Substitutions in a nanobody against a DUF2922 domain-containing protein

Target, a DUF2922 domain-containing protein from Exiguobacterium: MTDTKLEISFLDAFHKVVRFRLNNVKQPVDTQKVEALADFMVANDPLAKNVMEWTEIKMIEGTQTVLSEK

Starting nanobody, numbered sequentially along the chain: EVQLLESGGGLVQAGDSLRLSCAASGRTFSTLFMGWFRQAPGKEREFVAAIFLVLDSTYYADSVKGRFTISRDNAKNTVYLQMNSLKPEDTAIYYCAAMSLLFDDSYGEASEYAYWGQGTQVTVSS

The predicted pose of the binder on its target:
């Protein structure tokens, strides 16, 4: 299983990028639901980060191999 | 405000199954994660399972993987915990919790959950 992360990028009122990530999301990722979530976050600012618009939604995939543990 | 009401607890024998329900009411549009924690007498509250309500992604404690399944009813703001192959060590008060507006990977941290139910007792006899 590939580890899939969801990342949503926003711009805040000071023109700084704010990024939110969720690890281990199940595929396939429903783009319409994620866009609706991003729109909701801009409209309601539920995390109080003063986000003004979202700019990018992406899926980040990778394989992790443990090389050493202690 | 969000109110959570658990149901479905009881006394069962080892190997039995039980399904817990958690009905959410109030201003539920701001809750993005719901989950279950449990607390046995004399122990700390322990993460059991969580679901991210936007994508239905599910997360489990290692001790319950393969035996418990978290799910939800899209129409009713209700989350379920199906508990199969129950063991005496599963005996605890099970709490439903909802994370407020935070969107992060802290779904296993009880301190991040803003809303809690009263709990429902699950007792598994040997």
């Amino acid at each position: 299983m590939t580890d899939t992360k969801l990342e949503i990028s926003f711009l805040d009122a000071f023109h700084k990028v704010v990024r939110f990530r969720l690890n281990n999301v199940k595929q396939p990722v429903d783009t319409q639901k994620v866009e609706a979530l991003a729109d909701f976050m801009v409209a309601n600012d539920p995390l109080a980060k003063n986000v003004m618009e979202w700019t990018e939604i992406k899926m980040i995939e990778g394989t992790q191999t443990v090389l050493s543990e202690k | 405000e969000v109110q959570l009401l658990e149901s479905g607890g009881g006394l069962v024998q080892a190997g039995d199954s039980l399904r817990l329900s958690c009905a959410a009411s109030g201003r539920t549009f701001s809750t993005l994660f719901m989950g279950w924690f449990r607390q046995a007498p004399g122990k700390e509250r322990e993460f059991v399972a969580a679901i991210f309500l936007v994508l239905d992604s599910t997360y489990y404690a290692d001790s319950v993987k393969g035996r418990f399944t978290i799910s939800r009813d899209n129409a009713k703001n209700t989350v379920y915990l199906q508990m199969n192959s129950l063991k005496p060590e599963d005996t605890a008060i099970y709490y439903c919790a909802a994370m407020s507006l935070l969107f992060d990977d802290s779904y296993g941290e009880a301190s991040e959950y803003a809303y809690w139910g009263q709990g429902t007792q699950v007792t598994v006899s040997s």

All structures and binding effects described here are computed, not measured.

Candidate 1. S57D in the nanobody's CDR2, together with L101I in CDR3, ranks worse than the starting sequence, which remains the working design. The pair adds a negative charge and moves a side-chain branch closer to the backbone. Neither sequence can be placed reliably on the target, so contacts offer no explanation.

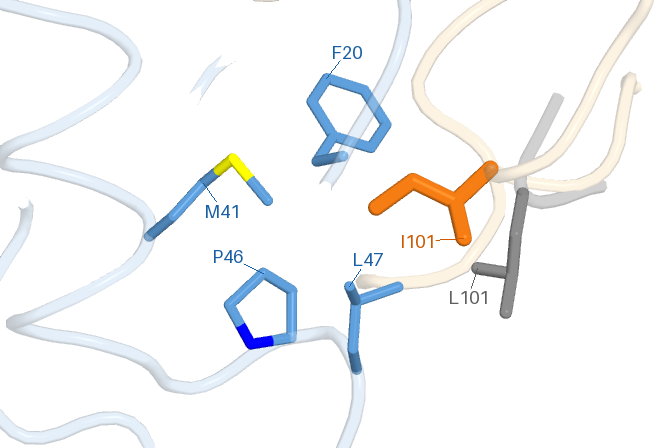
L101I near target F20, M41, P46 and L47, with the old binder laid onto the new pose; in close-ups the old side chain is gray, the new one orange and the target's residues blue. Here and below, any dashes link polar atoms that lie close in one sampled model; a bond that most other predictions lack is treated as absent in the text.

Candidate 2. L55I in CDR2 is predicted to weaken binding and is dropped. The two residues are equal in size and similarly hydrophobic, so shape may matter here, although the binding geometry remains uncertain.

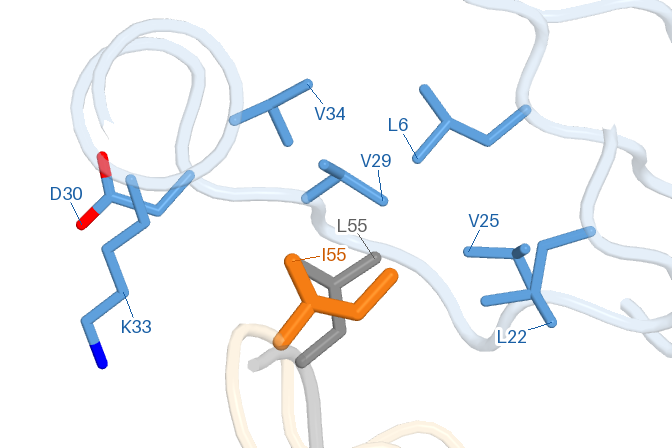
L55I with nearby target residues, including L22, V25, K33 and V34.

Candidate 3. Combining F52L and S57D in CDR2 is expected to hurt. An aromatic ring is lost and a carboxylate added, but without a dependable model of the complex their effects cannot be separated. Neither is kept.

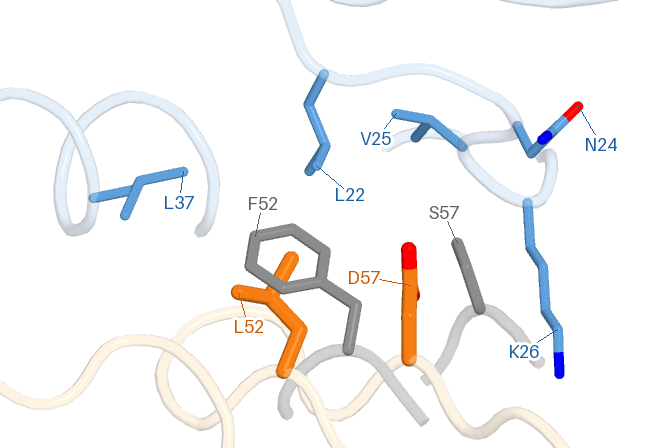
F52L and S57D with target L22, N24, V25, K26 and L37.

Candidate 4. Y59N in CDR2 ranks worse and is set aside. A small amide can form hydrogen bonds but lacks tyrosine's broad ring. That surface may be useful, though no reliable contacts confirm it.

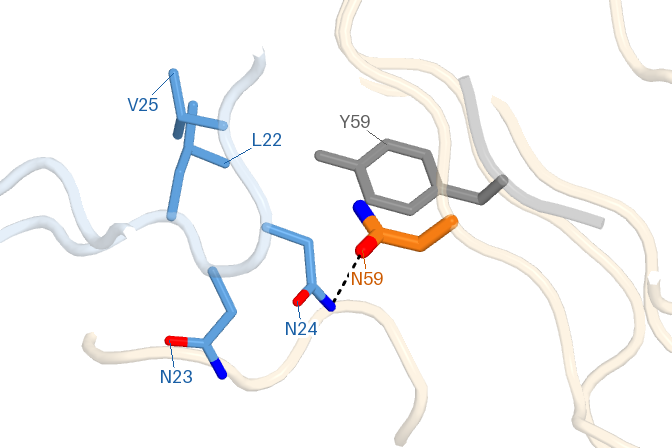
Y59N with target L22, N23, N24 and V25.

Candidate 5. V54D in CDR2 is expected to reduce affinity, so valine stays. Aspartate is costly to remove from water, which could matter if this position faces a nonpolar surface. The nanobody's placement is still unresolved.

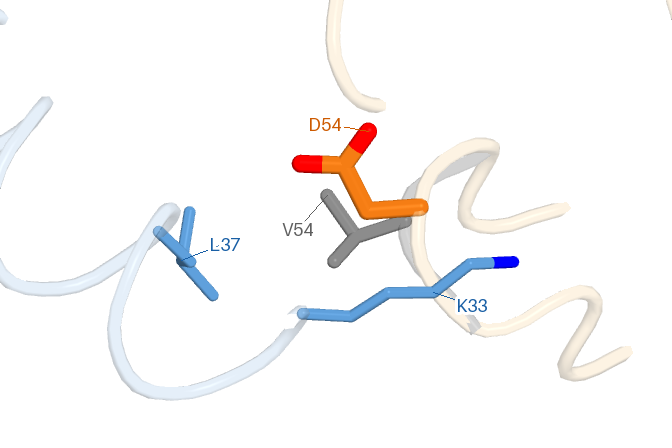
V54D with target K33 and L37.

Candidate 6. F103Y in CDR3 is predicted to be harmless, ranking about level with the working design. The added hydroxyl brings neither a clear gain nor a settled binding mode, and it is not adopted.

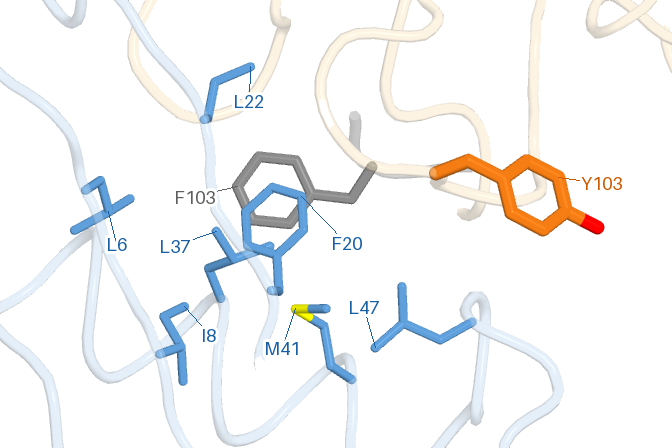
F103Y with target residues including F20, L22, L37, M41 and L47.

Candidate 7. S57V in CDR2 and L102E in CDR3 are together predicted to be harmful. One site loses a hydroxyl while the other trades a hydrocarbon for a charge. The complex is too uncertain to implicate either, and both are discarded.

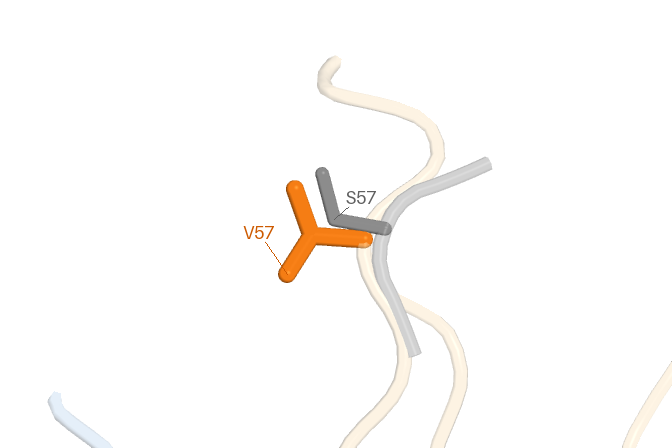
S57V, with the old binder laid onto the new pose and no target residue close enough to draw.

Candidate 8. With L32V in CDR1 and L55Y and Y59L in CDR2, the nanobody ranks worse. Two side chains shrink and one grows, again with no trustworthy contacts to interpret. The working design is unchanged.

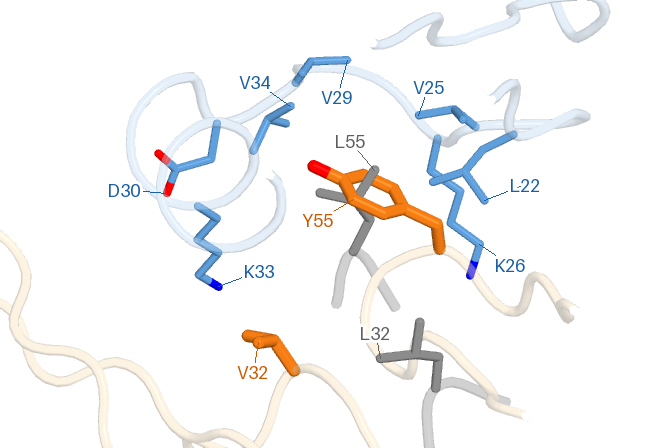
L32V and L55Y with target residues including L22, V25, K33 and V34.

Candidate 9. Y59W leaves predicted binding about the same and is not retained. Since asparagine fares worse here, a large aromatic ring may be the useful feature, an inference drawn from ranking alone.

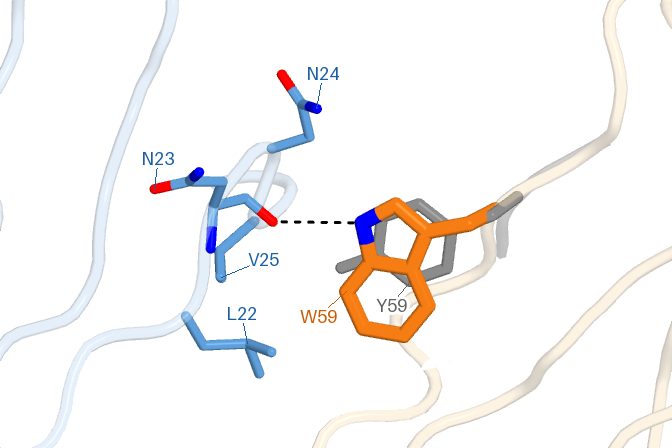
Y59W with target L22, N23, N24 and V25.

Candidate 10. F52Y is expected to hurt, and phenylalanine stays. The only addition is a hydroxyl, which might crowd the site or lack a polar partner. The model is too unsure to distinguish these possibilities.

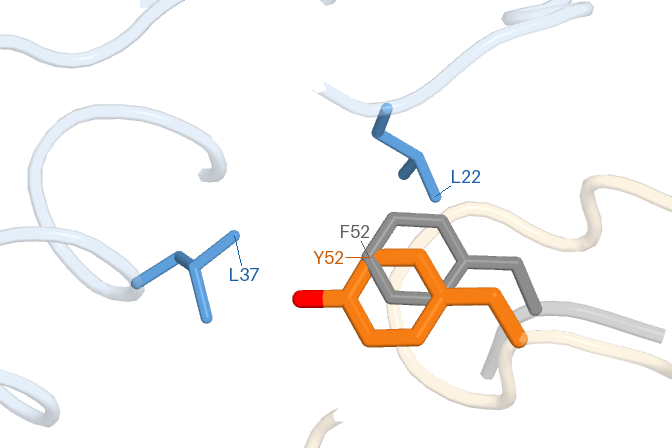
F52Y with target L22 and L37.

Candidate 11. The CDR2 pair V54F and Y59S ranks worse and is dropped. A ring appears at one position and disappears from the other, and with the orientation still in doubt, neither can be singled out.

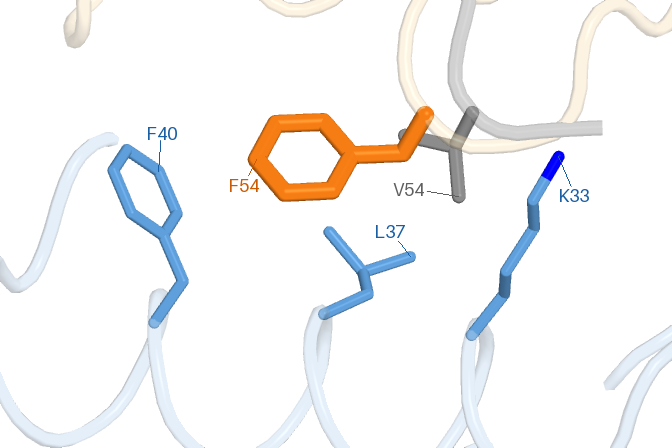
V54F with target K33, L37 and F40.

Candidate 12. V54P is predicted to strengthen binding and enters the working design. The nanobody now takes a credible position on the target, with P54 resting against L37 of a target helix. Proline offers a compact nonpolar surface and restricts the backbone, so it may both suit the leucine and hold CDR2 in a favorable shape. This reading also fits the poorer result with aspartate.

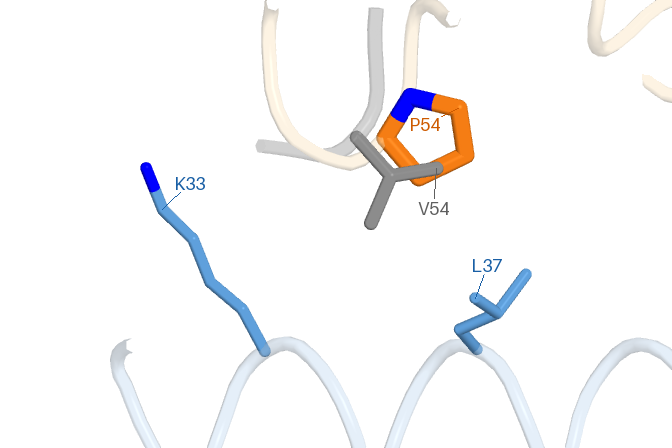
V54P with target K33 and L37.

Candidate 13. S57A, made on the P54 design, is expected to reduce affinity. Serine grazes target L22 and V25, whereas alanine makes no lasting contact. In CDR3, L102 also loses its backbone hydrogen bond to target P46, and D104 leaves target F20. Removing the hydroxyl may therefore shift the wider interface. Serine is retained.

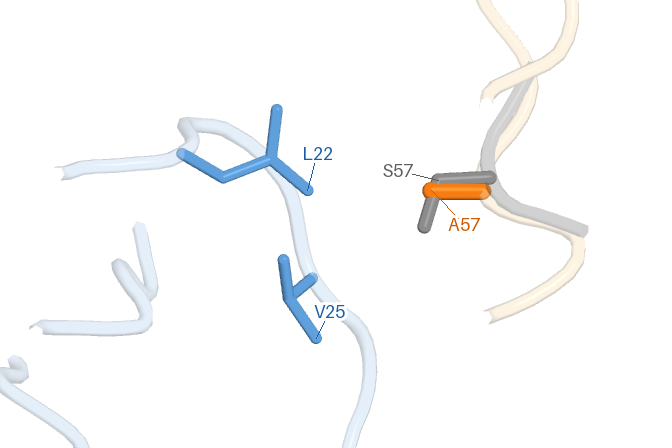
S57A with target L22 and V25.

Candidate 14. E112Y in CDR3 ranks better and is carried forward. Neither residue touches the target consistently. Elsewhere, the nanobody's L32 and L101 gain packing against target P46 and its Y59 against target N23, while D104 loses contact with target F20. The benefit appears indirect, perhaps arising from altered loop shape or the removal of a negative charge.

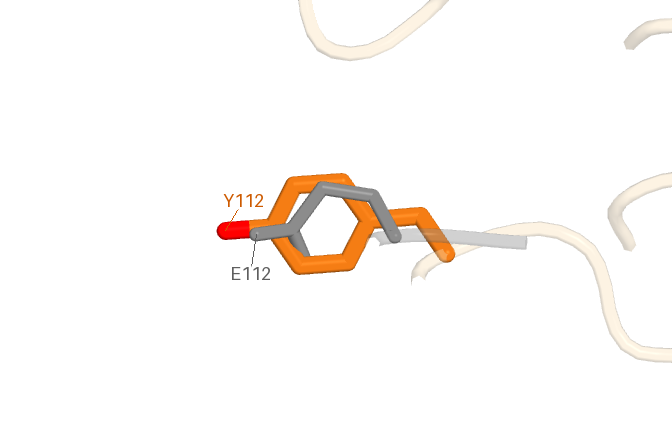
E112Y, with no target residue close enough to draw.

Candidate 15. Y59L with L102F is predicted to weaken binding greatly. In the working design, Y59 lies along target L22, N23 and N24 and hydrogen-bonds to the N23 backbone. L102 nestles among target F20, M41, P46 and L47, with a backbone-to-backbone hydrogen bond to P46. After substitution, the complex can no longer be modelled reliably. Leucine cannot supply tyrosine's side-chain hydrogen bond, and phenylalanine may fit the hydrophobic site poorly; either could be responsible. Both are discarded.

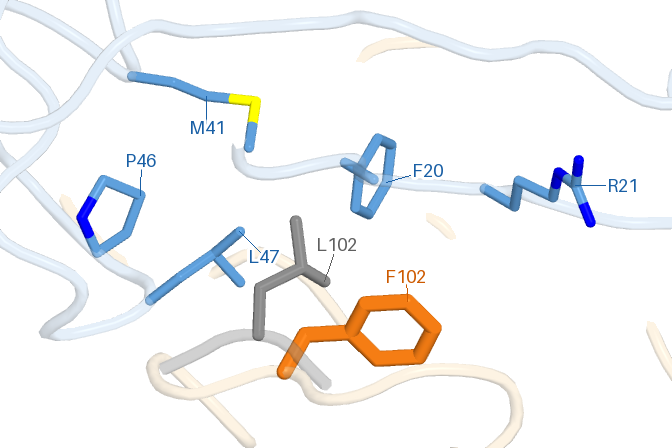
L102F with target F20, R21, M41, P46 and L47.

Candidate 16. F29Q in CDR1, L55V and L102W together rank far worse, leaving the working design intact. Beforehand, F29 brushes target F40, L55 packs against target V34, and L102 occupies its hydrophobic site. Afterwards, no dependable arrangement remains. Both large declines involve an aromatic residue at 102, suggesting limited room, but neither isolates that substitution.

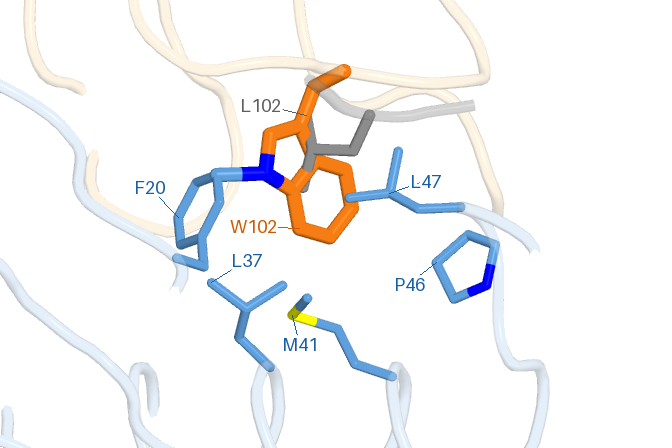
L102W with target F20, L37, M41, P46 and L47.

Candidate 17. F29Y is expected to make little difference and is not taken up. Both rings make only glancing contact with target F40, so the hydroxyl seems to be tolerated without finding a useful role.

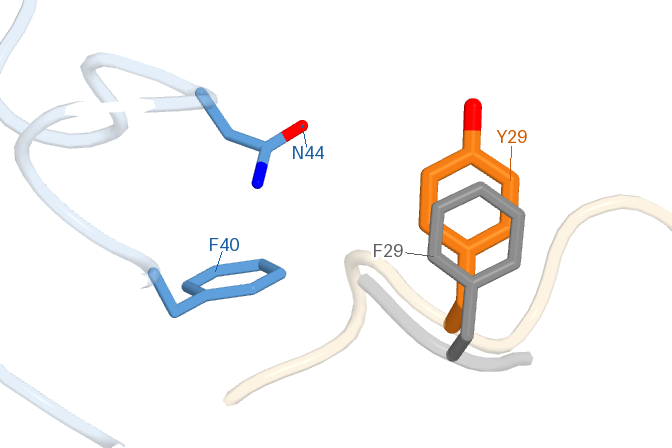
F29Y with target F40 and N44.

Candidate 18. S30Y in CDR1 with L101N is expected to enhance affinity, and both join the working design. Where S30 only skims target F40, Y30 packs against both F40 and N44 on that helix. Meanwhile, N101 keeps just a light touch on target P46, which L101 contacted more fully. Tyrosine's broader surface is a plausible source of the gain, though neither substitution is tested alone.

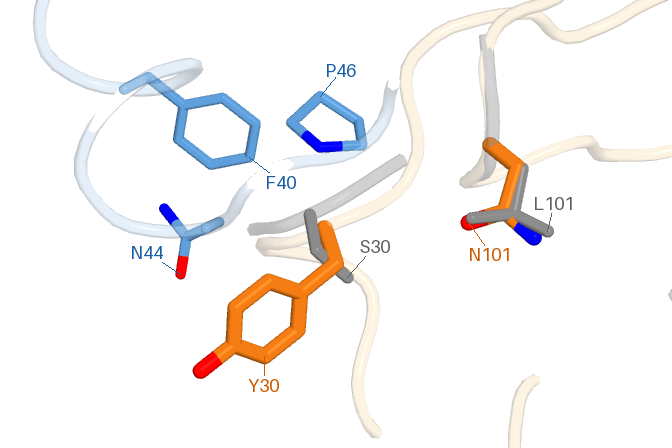
S30Y and L101N with target F40, N44 and P46.

Candidate 19. S57N, joined by M99R and Y107G in CDR3, is predicted to be helpful, and all three are kept. S57 lightly touches target L22, N24 and V25; N57 packs against L22 and V25 and hydrogen-bonds to the target's N23 backbone. Positions 99 and 107 make no persistent target contact before or after. The nanobody's Y59 gives up packing against target L22 and N24, and its D105 loses a hydrogen bond to target N23. A neutral polar group may suit position 57, consistent with the poorer candidates carrying alanine, valine or aspartate, but indirect contributions from CDR3 cannot be excluded.

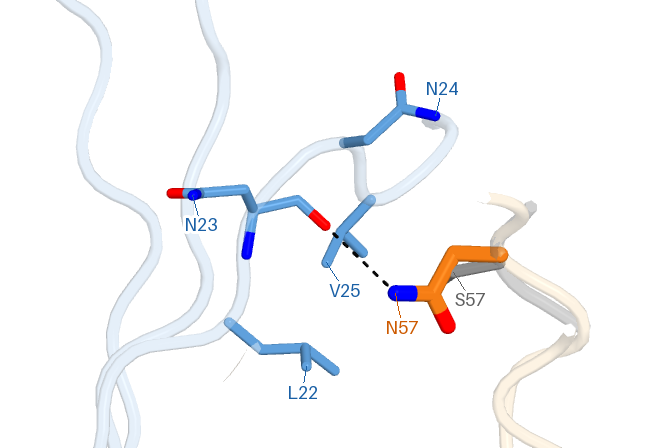
S57N with target L22, N23, N24 and V25.

The best design overall is candidate 19, which carries S30Y, V54P, S57N, M99R, L101N, Y107G and E112Y. It ranks far better than the start, and its interface is predicted with moderate confidence.

Final nanobody: EVQLLESGGGLVQAGDSLRLSCAASGRTFYTLFMGWFRQAPGKEREFVAAIFLPLDNTYYADSVKGRFTISRDNAKNTVYLQMNSLKPEDTAIYYCAARSNLFDDSGGEASYYAYWGQGTQVTVSS

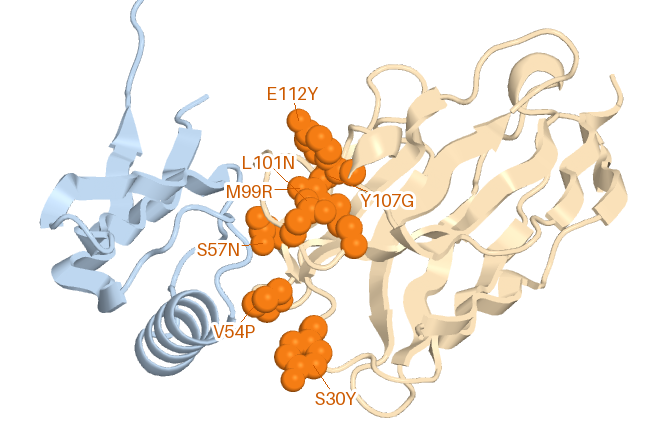
The final complex, with the target in pale blue, the binder in pale orange and the side chains that differ from the start as orange spheres.

For this target, the predictions favor nonpolar coverage of its helical surface. In CDR1, aromatic F29 and Y30, along with L32, gather around target F40, with Y30 reaching target N44 and L32 reaching target P46. In CDR2, F52 meets target L22 and L37, a compact proline at 54 also meets L37, and L55 meets target V34. In CDR3, L102 contacts target F20, M41 and P46, while F103 covers target L47 and A48.

They also favor hydrogen bonds to the target's backbone. The nanobody's N57 and Y59 bond to the main chain of target N23, and the L102 backbone pairs with that of target P46. The backbone of the nanobody's T58 adds a bond to target N24. A neutral polar side chain appears to suit position 57, and a large aromatic one position 59.

The single substitutions the predictions disfavor are tyrosine at 52, aspartate at 54, isoleucine at 55, alanine at 57 and asparagine at 59, although all but the alanine are judged while the binding geometry is uncertain. Aromatic or acidic residues at 102 also look risky, on evidence from combinations only. Finally, as Y112 suggests, a residue can improve predicted binding without steadily touching the target.